Interviewer: The target is a DUF2147 domain-containing protein from Bacteroidota: MKYILTSIFLMLTIGIHAQSVTGKWQTIDDETGKVRSVVEIYSDNGKVFGKIIEITDKSRQDRVCEACTGSNKDKPILGMVIIKDLEKDDDEWEDGTILDPESGKVYKCYITLEETNKLKVRGFIGFSLLGRTQYWTRVQ

The starting nanobody, numbered sequentially along its chain, is: QVQLVESGGGLVQPGRSLRLSCAASGYLSRSYDTAWYRQAPGKQRELVASIISGTNTEYADSVKGRFTISRDNGKNTVYLQMNSLKPEDTAVYYCNVDGDRYWGQGTQVTVSS

The predicted pose of the binder on its target:
């Protein structure tokens, strides 16, 4: 008759140590310093993107990007892909862009994990390479 | 809507010092890069000094060791300490915040013997 084999954990050892920027991140409002939204960062065909999946201020849920150009013009901000085409190079994800839906401005962008739950997001423009830096916190 | 107002410019002799201030109306987010540019007559506007990511300072080669950019977040103010001034430093100095987004009207600095 059959032996009962004790199933030992044969697999599912976490063998991947790749730190990941993917996941859900709380963003800040530059003027107030308070949480503004949640962005989901995800991979698609070897590049990294970010989509607004939540807007904290309930009065702004239906806002559209009036200041945007191109395909984002007058599109809902909720659900908008604002981070595009980042490529991993060492410990940075770079060579992509980030869109500010309030101004419609598109910045060159790189992101780095400062800590497991702290994401540095750098947006810059022009030859001066000046702009702004934010730190987003992972949604727990 | 951030408005930037520069002050502290003037006429000084070579070797003297000036301290420029850039007061921001409203909250000056710690997220914003801040910079000082200058434009001399007949020349293009050039970057003089910047604070990037709140902590990293950069300087034009012509001012390194003489100029210091700093920021007081409690006062919403950016400073440029200019020491050992030279006639070549004569220009209108502009405060800049958030890349190309916010600019002051400028303050004249004239260094003349």
């Amino acid at each position: 008759m059959k032996y009962i084999l004790t199933s030992i954990f044969l697999m599912l050892t976490i063998g991947i140590h790749a730190q990941s920027v993917t996941g859900k991140w709380q963003t800040i409002d530059d003027e107030t310093g308070k949480v503004r939204s949640v962005v989901e960062i995800y991979s698609d065909n070897g590049k990294v993107f970010g989509k607004i999946i939540e807007i904290t201020d309930k009065s702004r849920q239906d806002r559209v990007c009036e200041a945007c150009t191109g395909s984002n013009k007058d599109k809902p901000i909720l659900g908008m892909v604002i981070i595009k085409d980042l490529e991993k190079d060492d410990d940075e994800w770079e060579d992509g862009t980030i869109l500010d839906p309030e101004s419609g401005k598109v910045y060159k962008c790189y992101i780095t994990l400062e800590e497991t739950n702290k994401l540095k997001v750098r947006g810059f423009i022009g030859f001066s390479l000046l702009g702004r830096t934010q730190y987003w916190t992972r949604v727990q | 809507q951030v408005q930037l107002v520069e002050s502290g410019g003037g006429l000084v002799q070579p070797g003297r010092s000036l301290r420029l201030s850039c007061a921001a109306s409203g909250y000056l987010s710690r997220s914003y890069d801040t910079a000082w540019y200058r434009q001399a007559p007949g020349k293009q506007r050039e970057l003089v000094a910047s604070i990037i990511s709140g902590t990293n300072t950069e300087y034009a080669d012509s001012v390194k060791g003489r100029f210091t950019i700093s920021r007081d977040n409690g006062k919403n103010t950016v400073y440029l300490q200019m020491n050992s001034l030279k006639p070549e430093d004569t220009a209108v100095y502009y405060c800049n915040v958030d890349g190309d987004r916010y600019w002051g009207q400028g303050t004249q600095v004239t260094v003349s013997s």

Every structure and effect we discuss is computed, with no laboratory measurement.

In the first round, could Y27F cost the binder some predicted grip?

Designer: No, the modelled grip tightens, so this becomes the working design. In CDR1, Tyr27 rests against target Glu31, whereas Phe27 reaches Asp30 too. Binder Asp98 gains a hydrogen bond to target Tyr107, although Ser29 and Tyr32 each give up a contact with Asp30. Shedding the hydroxyl may let the ring settle better.

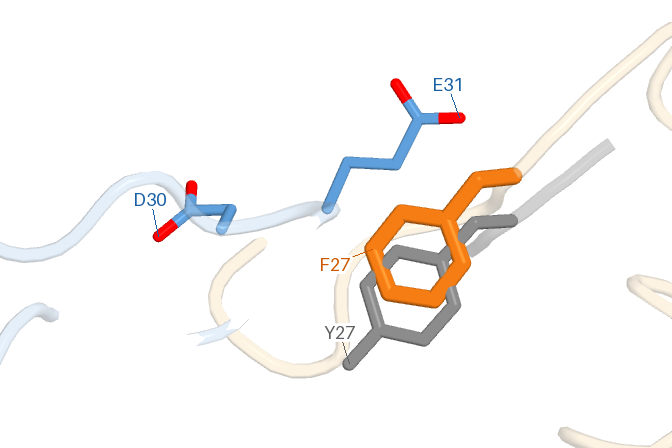
Y27F beside target Asp30 and Glu31, with the old side chain gray, the new one orange and target residues blue. These views use one predicted model apiece and draw its polar contacts as dashes; some don't hold up in repeat predictions, and the text doesn't count them.

Interviewer: Do S53P, D100N and R101N leave predicted binding better or worse?

Designer: Far worse, with no reliable placement on the target. Proline removes the CDR2 hydroxyl that bonds to target Thr133. The asparagines erase CDR3's salt bridges from binder Asp100 to target Lys105 and from binder Arg101 to the target's own Asp100. Any of these losses could matter.

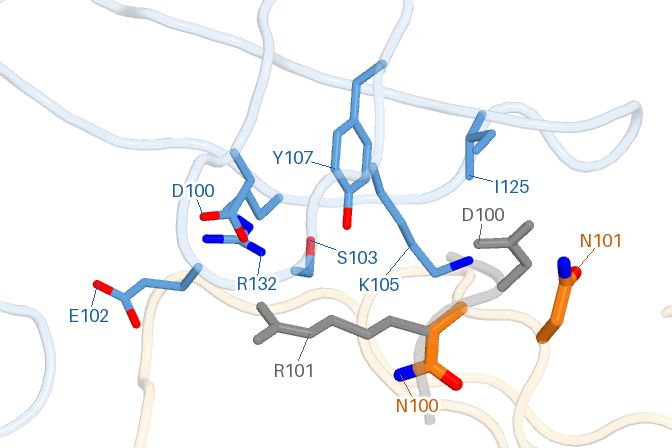
D100N and R101N, overlaid on the earlier pose, near target Asp100, Lys105 and Arg132.

Interviewer: Do S53I and G99A strengthen the modelled hold?

Designer: No, predicted binding weakens. Ile53 lies against target Thr133 and bonds to it through its backbone, and binder Gly54 gains a bond to target Lys120. In CDR3, Ala99 presses on target Leu130, which glycine only grazes. These apparent gains don't explain the decline.

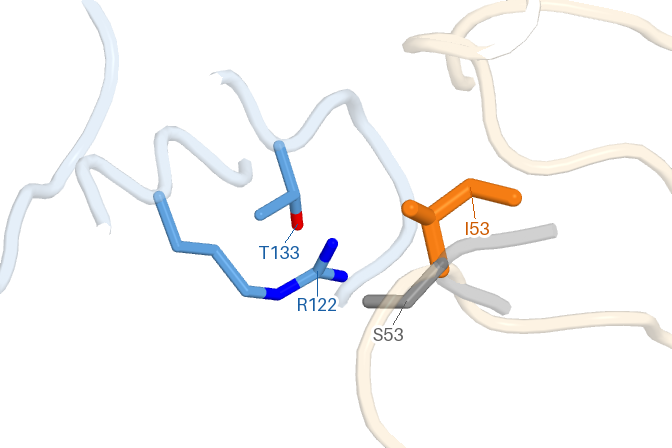
S53I near target Arg122 and Thr133.

Interviewer: Should F27H, D33N and R101E count as a predicted gain in binding?

Designer: No, they bring a large predicted loss and no dependable pose. Histidine makes the ring at 27 more polar. Asn33 lacks the charge that pairs binder Asp33 with target Arg122, and Glu101 would face target Asp100 with a like charge. Disrupted charge pairing is a plausible cause.

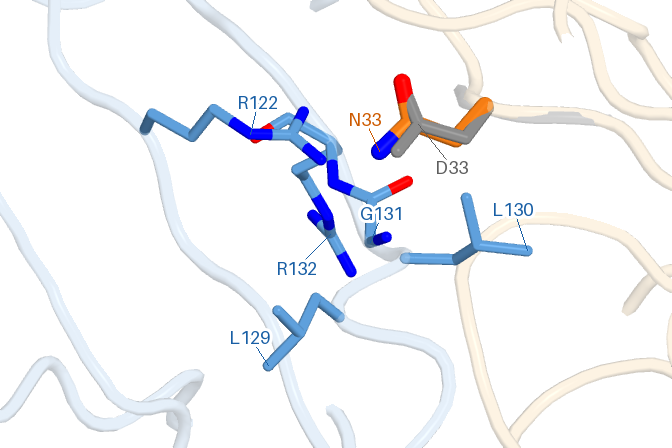
D33N, overlaid on the earlier pose, near target Arg122, Leu130 and Gly131.

Interviewer: Could L28I loosen the computed grip?

Designer: Yes, it loosens. Neither leucine nor isoleucine at this CDR1 position touches the target consistently, so the contacts offer no explanation.

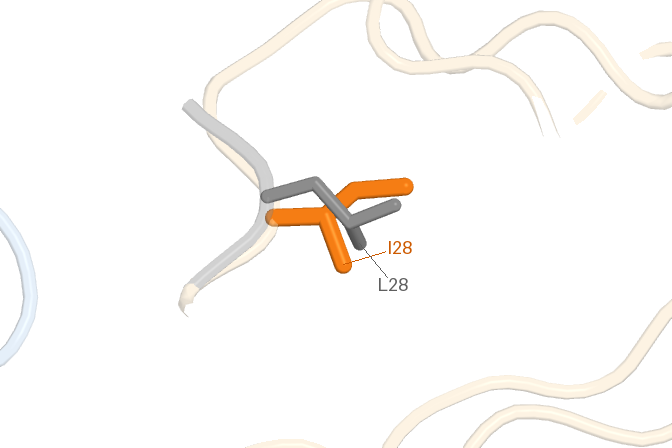
L28I, with no target residue close enough to draw.

Interviewer: Tell me whether G54A with G99A is predicted to bind better or worse than the working design.

Designer: Much worse. Ala99 leans on target Ile125 and Leu130, while position 54 makes no lasting contact either way. Hydrogen bonds disappear from binder Ser29 to target Asp30 and from binder Asp98 to target Tyr107. Replacing the flexible glycines may shift the loops.

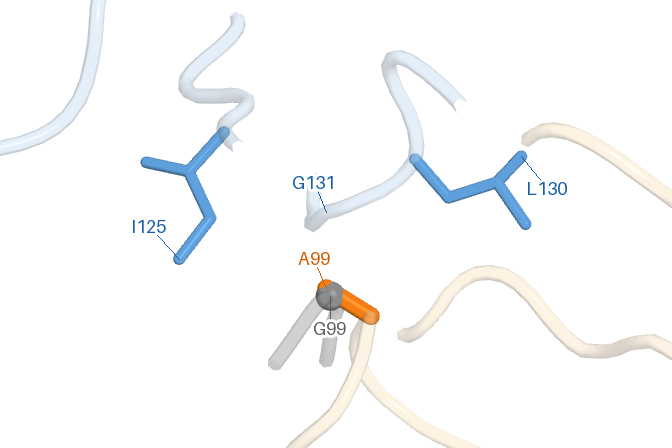
G99A beside target Ile125, Leu130 and Gly131.

Interviewer: Do S29R, S31Q and R101L strengthen predicted binding?

Designer: No, it falls sharply, and the complex becomes uncertain. Both CDR1 serines normally hydrogen-bond to target Asp30, and longer side chains may not fit there. Leu101 also cannot form a salt bridge with target Asp100.

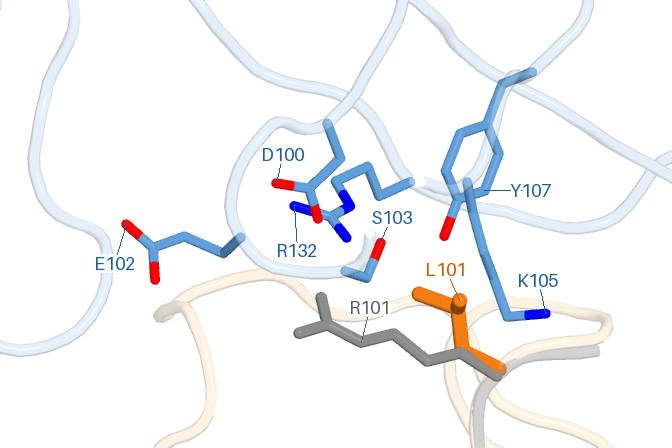
R101L, overlaid on the earlier pose, near target Asp100, Lys105 and Arg132.

Interviewer: Is the combination of S31Y, I52L and G99T expected to gain binding?

Designer: No, it is expected to lose a great deal. Tyr31 keeps its backbone bond to target Thr133 but trades the hydrogen bond to Asp30 for packing against Asp30 and Ile28. Leu52 leaves target Leu130, and Thr99 meets Ile125. Binder Leu28 takes over Phe27's contacts with Asp30 and Glu31, and Ser29 loses its bond, suggesting that CDR1 is displaced.

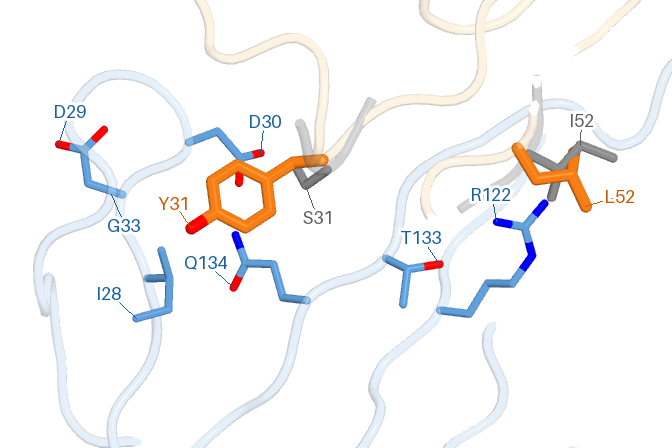
S31Y and I52L near target Ile28, Asp30, Arg122 and Thr133.

Interviewer: Could Y32D cost any predicted grip?

Designer: Yes, a lot, leaving no credible pose. Binder Tyr32 lies against target Arg132. Aspartate might seem a natural partner for arginine, but this lone replacement suggests that the ring's broad surface matters more than an opposite charge.

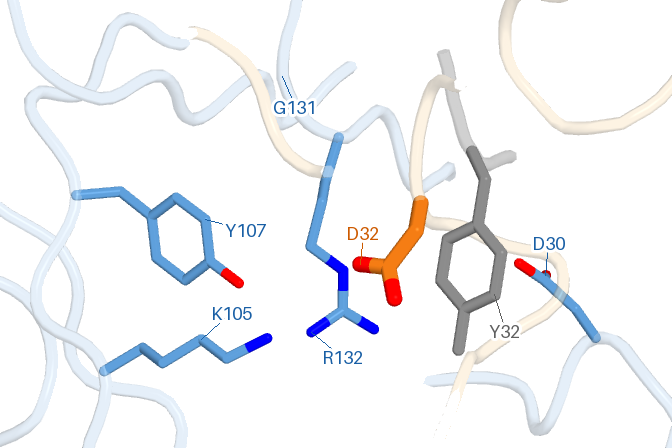
Y32D near target Asp30 and Arg132.

Interviewer: With T34I, D98G and G99A, is modelled binding better or worse?

Designer: Better, and all three enter the working design. Gly98 gives up aspartate's links to target Arg132 and Tyr107, but binder Asp100 picks up hydrogen bonds to Tyr107 and Lys105. Ala99 sits against target Ile125 and Leu130, while position 34 stays off the interface. CDR3 may be reseating itself, though no single replacement can take the credit.

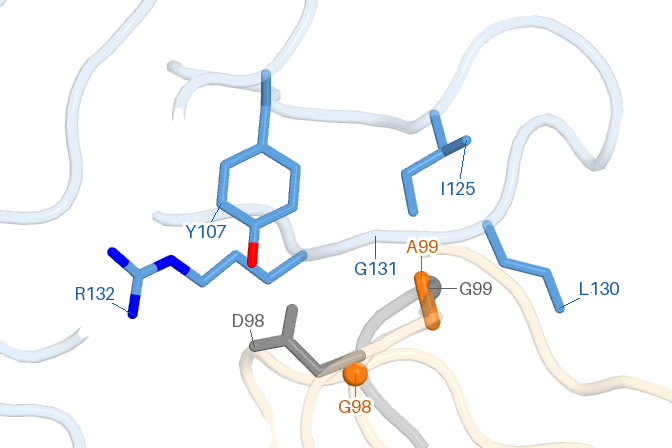
D98G and G99A near target Tyr107, Ile125, Leu130 and Arg132.

Interviewer: Do S31G, D33G and A99G strengthen the computed hold?

Designer: No, it weakens drastically, with no settled binding position. The glycines remove the side chains that bond to target Asp30, pair with Arg122 and cover Ile125 and Leu130. They may also loosen the CDR1 backbone that pairs with target Gly131 and Thr133.

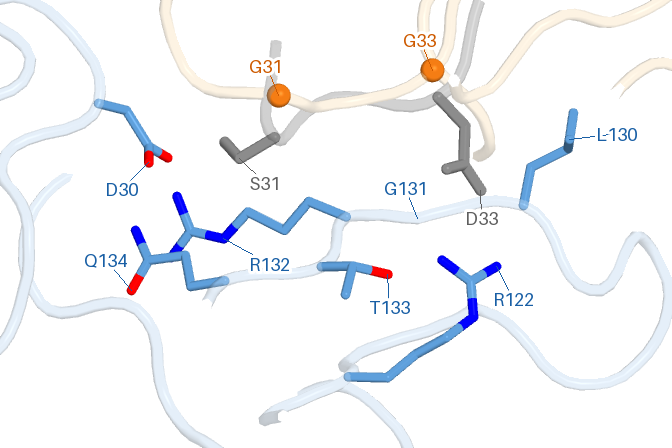
S31G and D33G, overlaid on the earlier pose, near target Asp30, Arg122 and Thr133.

Interviewer: Would you call S31N, S53N and R101Y a predicted gain?

Designer: No, a large predicted loss. Asn31 merely brushes target Asp30 and Thr133, where serine bonds to both. Asn53 switches from target Thr133 to Arg122, and Tyr101 loses the salt bridge to target Asp100. Binder Phe27 also lets go of Glu31. A new bond from binder Tyr32 to target Arg132 apparently cannot compensate.

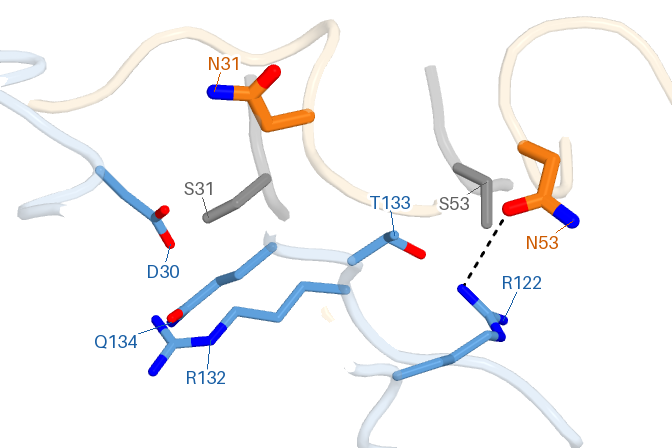
S31N and S53N near target Asp30, Arg122 and Thr133.

Interviewer: Could S31G, D100Y and R101K weaken the modelled grip?

Designer: Yes, severely, and no trustworthy pose emerges. Lys101 preserves the positive charge, but Gly31 has no hydroxyl for target Asp30, and Tyr100 removes the carboxylate that engages target Lys105 and Tyr107. Lysine's own effect cannot be separated out.

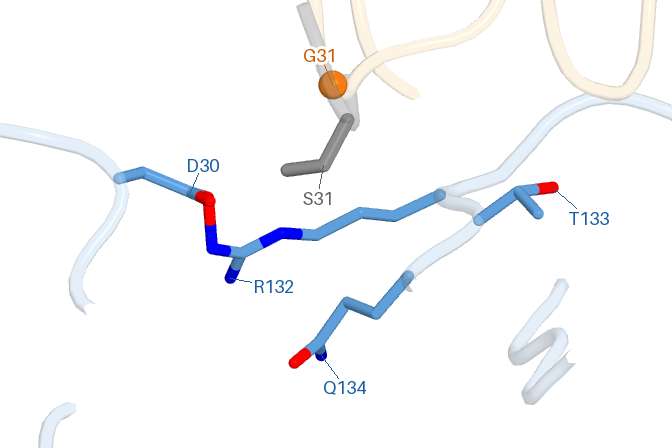
S31G near target Asp30, Arg132 and Thr133.

Interviewer: Do L28I and S53I together leave predicted binding better or worse?

Designer: Better, so both join the working design. Ile28 still makes no stable contact. Ile53 again replaces serine's bond to target Thr133 with packing and a backbone bond, and binder Gly54 reaches target Lys120. Meanwhile, binder Ile52 leaves Leu130, and binder Asp100 loses its backbone bond to Lys105. Both replacements appeared in earlier setbacks, so their value seems to depend on the surrounding sequence.

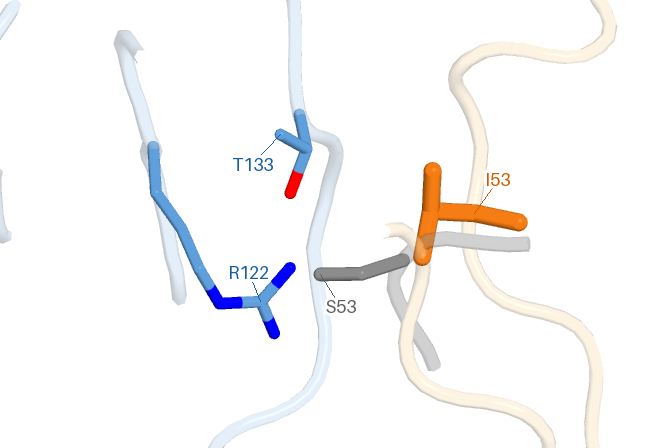
S53I beside target Arg122 and Thr133.

Interviewer: Do F27Y, S31I and D33G strengthen the predicted hold?

Designer: No, it becomes far weaker, without a convincing pose. Tyr27 reverses the earlier gain, Ile31 cannot make serine's side-chain bonds to target Asp30 and Arg132, and Gly33 forfeits the salt bridge to Arg122. These losses probably add up.

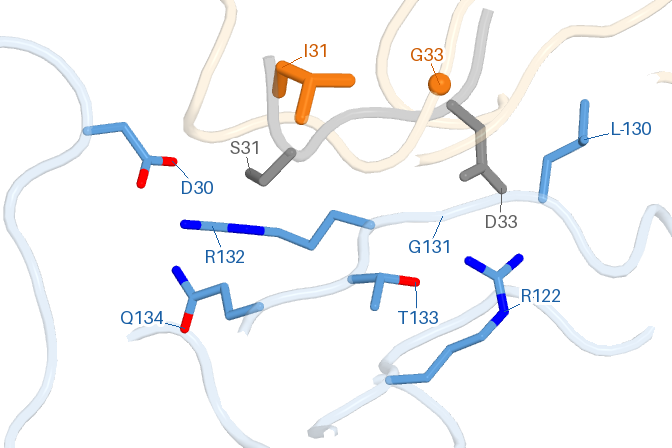
S31I and D33G, overlaid on the earlier pose, near target Asp30, Arg122 and Arg132.

Interviewer: Which design comes out best overall?

Designer: The one carrying Y27F, L28I, T34I, S53I, D98G and G99A. It has a confidently modelled interface and is predicted to bind far better than the start: QVQLVESGGGLVQPGRSLRLSCAASGFISRSYDIAWYRQAPGKQRELVASIIIGTNTEYADSVKGRFTISRDNGKNTVYLQMNSLKPEDTAVYYCNVGADRYWGQGTQVTVSS

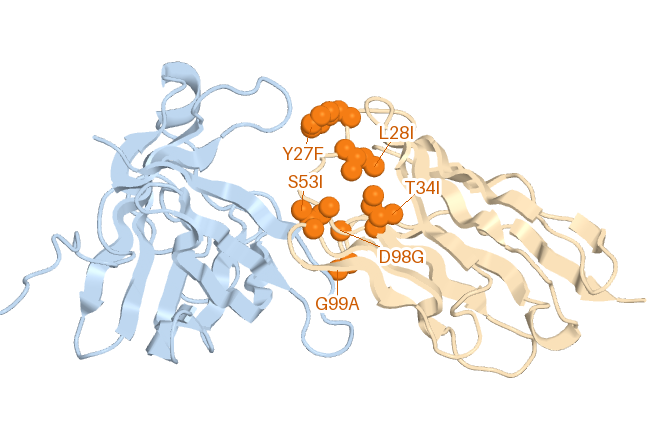
The final complex, with the target pale blue, the binder pale orange and changed side chains as orange spheres.

Interviewer: What does this target want from a binder?

Designer: The predictions favor small hydroxyl side chains at binder positions 29 and 31 for target Asp30, and a CDR1 backbone paired with target Gly131 and Thr133. They favor three charge pairs: binder Asp33 with target Arg122, binder Asp100 with target Lys105, and binder Arg101 with target Asp100. Much of that evidence comes from combined replacements.

Around these, the favored packing puts binder Phe27 against target Asp30 and Glu31, Tyr32 against Arg132, and framework Tyr37 against Leu130. In the right company, Ala99 suits target Ile125 and Leu130, and Ile53 suits Thr133. The predictions argue against replacing Ser31, losing the ring at 32 or breaking those charge pairs, and against assuming that extra contacts mean tighter binding.